Q: What chemical problem does this site pose for a binder?

A: The target is an ABC transporter domain-containing protein, from the family whose ATP-binding domains power transport across membranes. The site is mixed: leucines and a phenylalanine offer greasy surface, a pair of neighbouring aspartates brings negative charge, and several arginines bring positive charge. A binder has to cover the first without stranding the other two. Every effect on binding discussed here is computed, as are the structures; none has been measured.

Q: Here are the two chains, each numbered from its first residue.
Target: MSEIGKTYRGEDGGRGAGAGTGEERTDVHALDGVDLVIRRGEYVAITGPSGSGKSTLMNLLGCLDVADTGTYRLAGTDVAGLTDDALAHIRNRFVGFIFQQWNLLARTSALGNVMLPLAYRGDPDRPARARAALQSVGLGNRMGHRPNQLSGGEQQRVAIARALVTEPALLLADEPTGNLDSTTGADILSLFDRLHEAGRTIVVVTHDASVAAHAGRRVRLRDGRIEHDDAWTLAGRAAGASPVANPPGGIDADR
Starting binder, the first template: MSPDDVSPSELIDLLERLIERLPANREELRIYLEAVRDHKRALDDDDDDVDDEERELMRQDFRAAFLDVRYIARTSEAWRRFEAER

Q: Take p.Arg21Asn first. How does this mutant compare with the template?

A: It is predicted to weaken binding strongly. Binder Arg21 ends the first helix, where it only grazes the target's Asp85; Asn21 has no lasting contact. Losing a positive charge near the target's acidic pair probably hurts, though so slight a contact doesn't explain so large a drop. The template is unchanged.

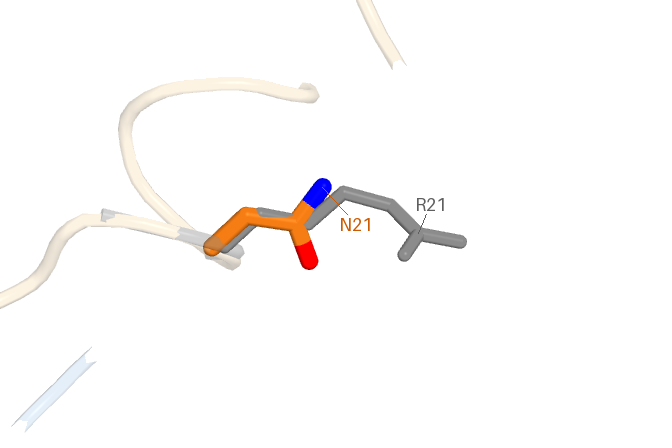
Close-up of p.Arg21Asn, with the old binder laid onto the new pose: old side chain gray, new one orange, and no target residue (these would be blue) close enough to be drawn. Dashes in these pictures mark polar contacts in a single prediction; the text counts only contacts that most of the models share.

Q: Next door is p.Leu22Lys. What does that substitution do?

A: It is predicted to be harmful, plainly though not drastically. Leu22, in the loop after the first helix, lies against the target's Asp84 and Asp85. A lysine might be expected to pair with those acids, but Lys22 settles on neither, and binder Pro23 also loses its contact with Asp85. The likely cost is the leucine's packing, with no charge pairing modelled in return. The template stays as it was.

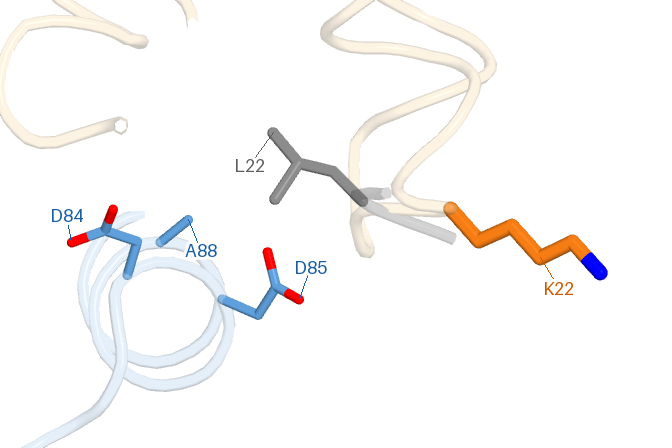
Close-up of p.Leu22Lys beside the target's Asp84, Asp85 and Ala88.

Q: And p.Ala35Gly, which removes a single methyl group?

A: This mutant is predicted to bind far worse. Ala35 sits within the second helix and makes only slight contact with the target's Arg107; the mutant's pose is too uncertain to read new contacts from. Glycine makes helices more flexible, so the harm may come through the binder's own shape rather than a lost contact. Ala35 is kept.

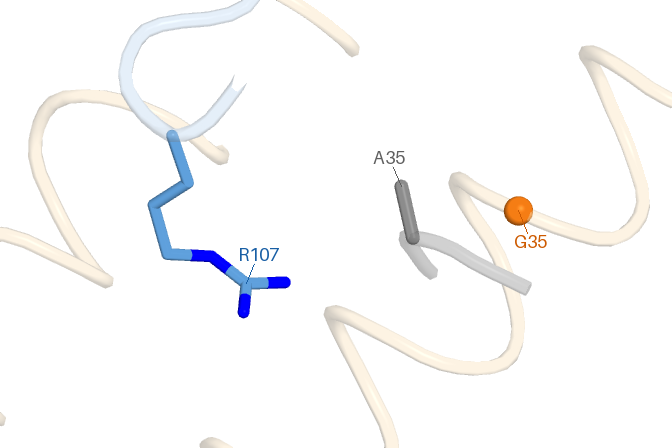
Close-up of p.Ala35Gly, laid onto the earlier design's pose, near the target's Arg107.

Q: What about p.Glu28Gln, on the same helix?

A: Here the substitution is predicted to strengthen binding, by a plain margin. Both Glu28 and Gln28 lie against the target's Leu116, so the listed contact doesn't change. What changes is charge: glutamine is about the same size but neutral, which probably suits a greasy neighbour better. The template now carries p.Glu28Gln.

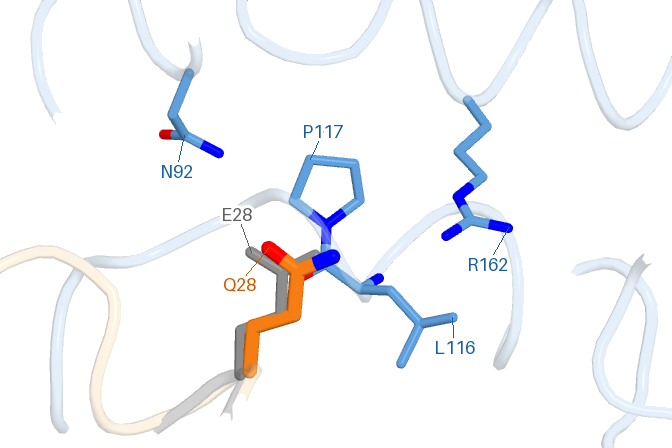
Close-up of p.Glu28Gln, with the target's Asn92, Leu116, Pro117 and Arg162.

Q: Now a triple mutant on that template: p.Glu27Met + p.Asp38Ala + p.Ile72Thr.

A: Together they are predicted to weaken binding strongly. On the second helix, Met27 gains contact with the target's Arg121 and Arg126, while Ala38 gives up Asp38's salt bridge with the target's Arg107. Binder Asp61, on the third helix, loses its own salt bridge to that arginine as well. Thr72, also on the third helix, keeps the backbone hydrogen bond to the target's Arg91. Lost charge pairing at Arg107 is a plausible cause, but the three edits can't be separated. None is kept.

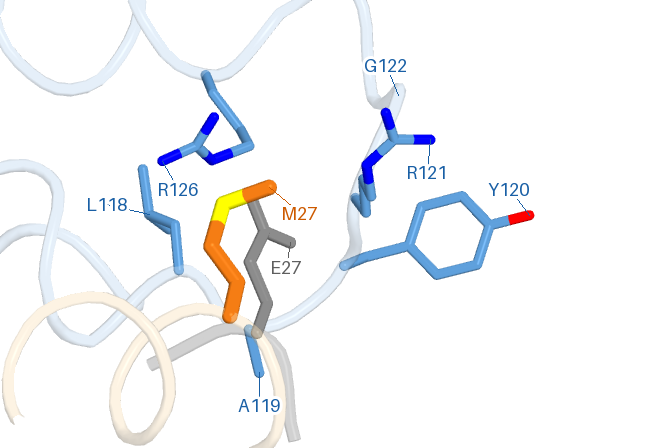
Close-up of p.Glu27Met, with the target's Leu118, Ala119, Tyr120, Arg121, Gly122 and Arg126.

Q: Another triple: p.Asn25Asp + p.Tyr32His + p.Glu77Asp. How does it fare?

A: Much worse than the template, by prediction. Asn25, in the loop before the second helix, brushes the target's Ala88, His89 and Asn92. Tyr32, on that helix, covers the target's Leu105, and Glu77, at the start of the fourth helix, makes a backbone hydrogen bond to the target's Asp84. The mutant's placement is too uncertain to show what replaces these. Histidine is smaller and more polar than tyrosine, so poorer cover of Leu105 is one possible reason, but the blame can't be assigned. The template is unchanged.

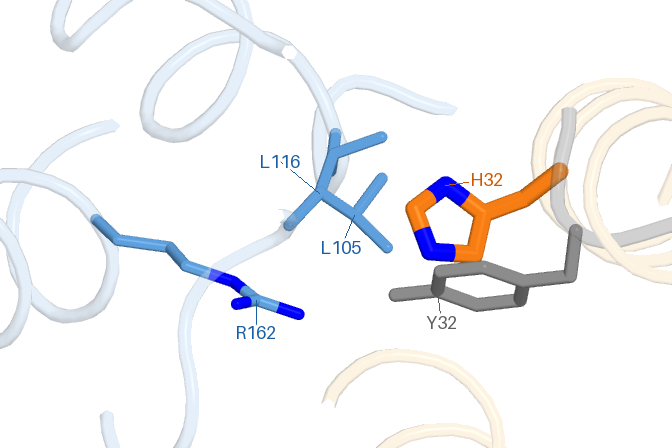
Close-up of p.Tyr32His, laid onto the earlier design's pose, near the target's Leu105, Leu116 and Arg162.

Q: What follows from p.Leu22Tyr + p.Arg30His + p.Leu57Ala?

A: This combination is predicted to be harmful, to a plain degree. Tyr22 swaps the leucine's packing on the target's Asp84 and Asp85 for a hydrogen bond to Asp85. Position 30, on the second helix, has no lasting target contact before or after. On the third helix, Leu57 covers the target's Ala106 and Arg107, and Ala57 reaches only Arg107. New salt bridges from binder Arg21 to Asp85 and from binder Glu27 to Arg121 don't rescue the mutant. Lost nonpolar cover is the likeliest common thread, though no single edit can be blamed. All three are dropped.

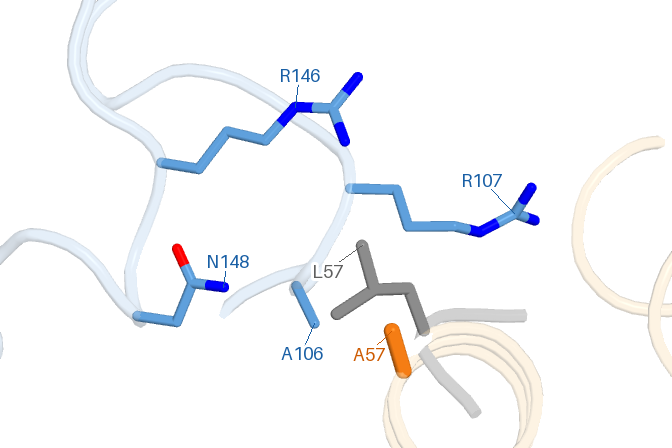
Close-up of p.Leu57Ala, with the target's Ala106, Arg107, Arg146 and Asn148.

Q: Try p.Leu67Tyr alone. Does the larger ring matter?

A: The substitution is predicted to be harmless, with no real change. Position 67, on the third helix, rests against the target's Asn103 with either side chain. Tyrosine's ring and hydroxyl group are evidently tolerated beside that polar residue. With no gain, the template keeps Leu67.

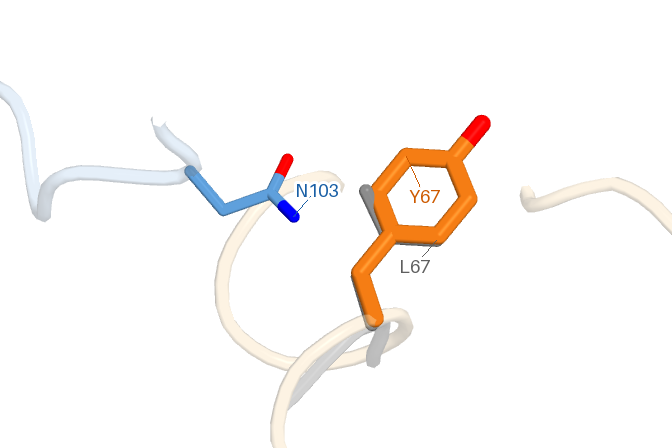
Close-up of p.Leu67Tyr beside the target's Asn103.

Q: What of p.Gln28Trp + p.Arg30Trp + p.Leu67Thr?

A: Binding is predicted to weaken strongly. Trp28 actually touches more target than Gln28 did, adding Pro117 to Leu116. Trp30 finds no lasting contact, and Thr67 nearly loses Asn103. A large greasy ring at position 30 with nothing to cover is a likely liability, but the edits came together and the share of each is unknown. The template still has Gln28, Arg30 and Leu67.

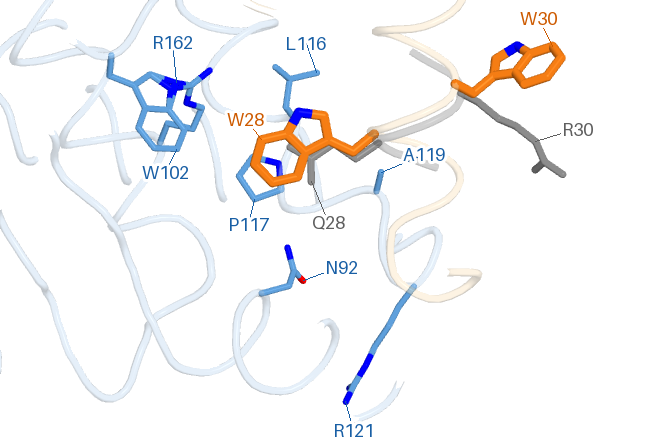
Close-up of p.Gln28Trp and p.Arg30Trp, with the target's Asn92, Trp102, Leu116, Pro117, Ala119, Arg121 and Arg162.

Q: Then p.Glu54Gln, at the start of the third helix?

A: It makes almost no difference in the prediction. Glu54 forms salt bridges with the target's Arg107 and Arg146, and Gln54, being neutral, keeps no lasting contact with either. The loss may be affordable because binder Asp38 and Asp61 also supply negative charge at Arg107. Glu54 stays in the template.

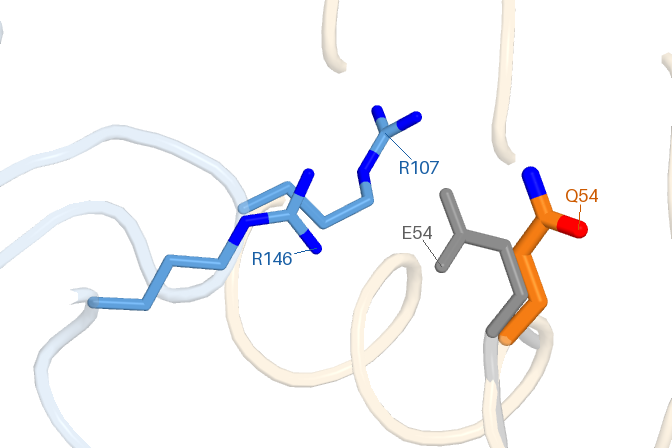
Close-up of p.Glu54Gln, with the target's Arg107 and Arg146.

Q: How about p.Ala64Val, in the middle of that helix?

A: Predicted to be harmless, it neither helps nor hurts noticeably. Ala64 touches the target's Asn103, and the bulkier Val64 also reaches Leu104 and Leu105. Elsewhere, binder residues 22 to 24 lose contacts with the target's Asp84 and Asp85. The added greasy contact may simply be offset by those losses. Ala64 is retained.

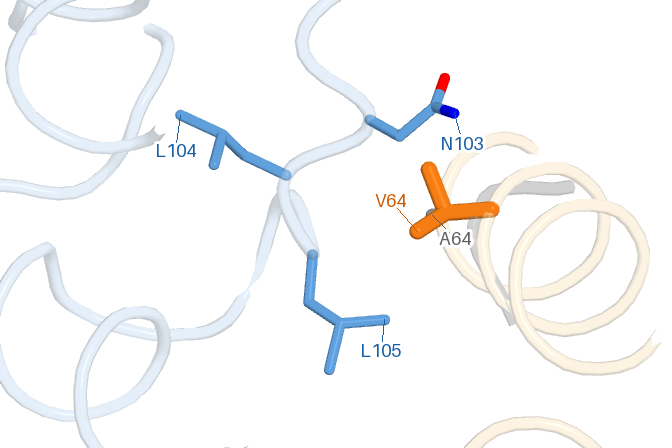
Close-up of p.Ala64Val, with the target's Asn103, Leu104 and Leu105.

Q: And p.Ala24Ser, in the loop before the second helix?

A: This one is predicted to be helpful, by a plain margin. Ala24 makes a backbone hydrogen bond to the target's Asp85 and lies against His89. Ser24 keeps both and adds a hydrogen bond from its side chain to Asp85. A small hydroxyl group beside an acid is a good match, which probably accounts for the gain. The template now carries p.Ala24Ser as well as p.Glu28Gln.

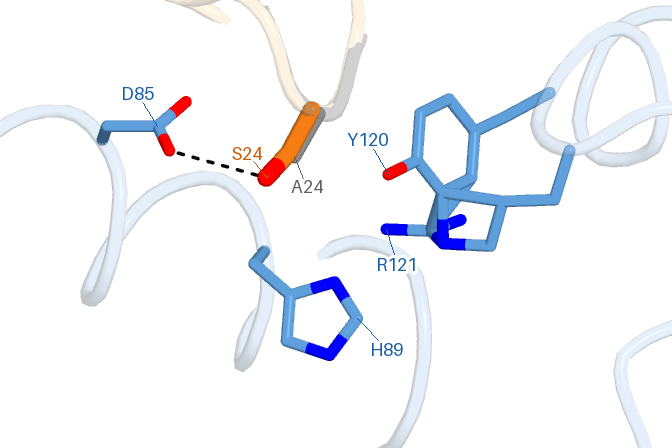
Close-up of p.Ala24Ser, with the target's Asp85, His89, Tyr120 and Arg121.

Q: On that template, what does p.Asn25His + p.Leu67Tyr + p.Asp68Leu do?

A: The triple mutant is predicted to strengthen binding, again plainly. His25 lies firmly against the target's Ala88 and Asn92, where Asn25 only brushed them. Tyr67 still rests on Asn103. Leu68, on the third helix, gives up Asp68's salt bridge with the target's Arg162 and instead covers Asn103 and Leu105. More nonpolar cover may outweigh the lost charge pair. Since p.Leu67Tyr alone was neutral on an earlier template, the gain may lie with the other two or with the combination. All three join the template.

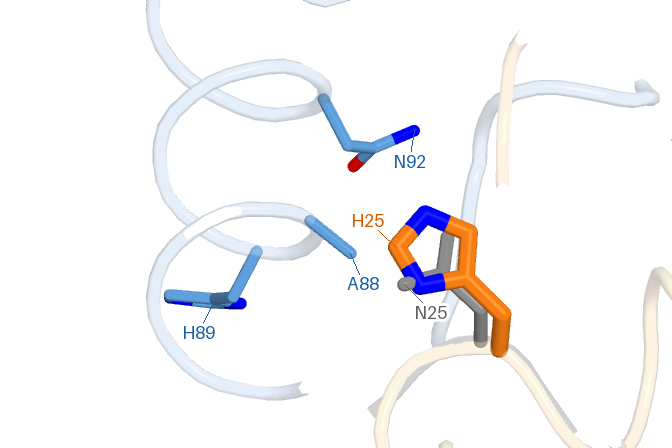
Close-up of p.Asn25His, with the target's Ala88, His89 and Asn92.

Q: What happens with p.Ala73Gly?

A: Little, according to the prediction: the substitution is harmless. Position 73 ends the third helix and only skims the target's Arg91, with alanine or glycine. Glycine's flexibility probably matters less at a helix end than inside one, as at position 35. The template keeps Ala73.

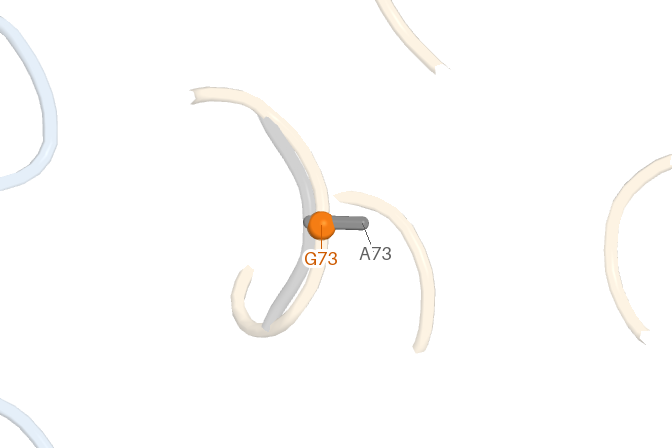
Close-up of p.Ala73Gly, where no target residue is close enough to be drawn.

Q: And p.Asp38Glu + p.Tyr71Lys + p.Arg74His?

A: Together they are predicted to weaken binding plainly. Glu38 keeps the salt bridge with the target's Arg107 but loses packing against it. Lys71, on the third helix, still touches Leu64, Phe97 and Phe99 and keeps the backbone hydrogen bond to Arg91, but no longer packs against that arginine. His74, in the following loop, retains its contacts with Leu64. Replacing an aromatic ring with a charged chain among phenylalanines is a likely cost, though the edits aren't separated. None is adopted.

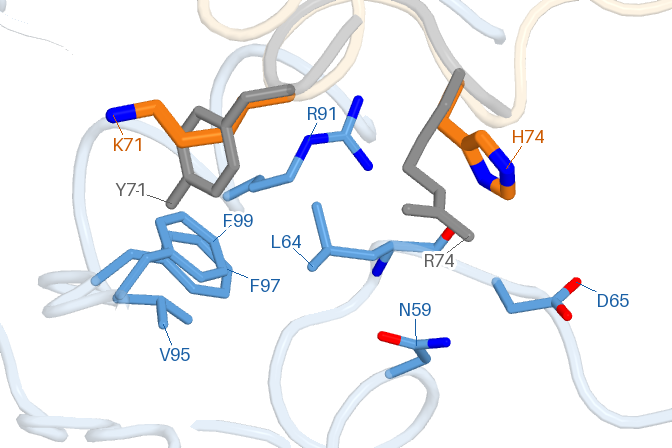
Close-up of p.Tyr71Lys and p.Arg74His, with the target's Asn59, Leu64, Asp65, Arg91, Val95, Phe97 and Phe99.

Q: Which design stands at the end?

A: The best is the template carrying p.Ala24Ser + p.Asn25His + p.Glu28Gln + p.Leu67Tyr + p.Asp68Leu, predicted to bind far better than the starting design.
Final binder: MSPDDVSPSELIDLLERLIERLPSHREQLRIYLEAVRDHKRALDDDDDDVDDEERELMRQDFRAAFYLVRYIARTSEAWRRFEAER

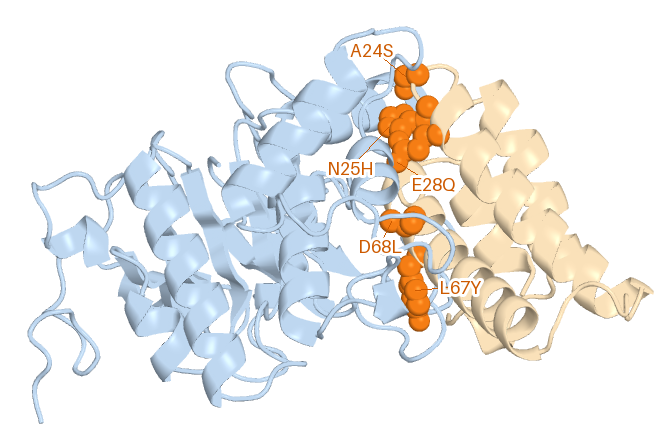
The whole final complex, with the target pale blue, the binder pale orange and the side chains that differ from the start shown as orange spheres.

Q: So what does this target want from a binder?

A: Along the target's Asp84 and Asp85, the predictions favor leucine at binder position 22 and a small hydroxyl side chain at 24. Arg21 is worth keeping, though its contacts don't show why. Histidine at 25 gives better contact with Ala88 and Asn92, but its benefit was never isolated.

By the target's Leu116, position 28 favors neutral glutamine over glutamate. Around Leu105 and Asn103, Tyr32 and Leu68 provide cover, while 64 and 67 tolerate a change in size. Leu57 covers Ala106, and Tyr71 lies among Leu64, Phe97 and Phe99; changes at 32, 57 and 71 appeared only in weaker combinations, so their importance is likely rather than shown.

The target's Arg107 calls for acids, with Asp38 and Asp61 the ones to keep; Glu54 looks dispensable. What to avoid is glycine at 35, lysine at 22 and, more tentatively, large greasy side chains at 30, where nothing on the target covers them.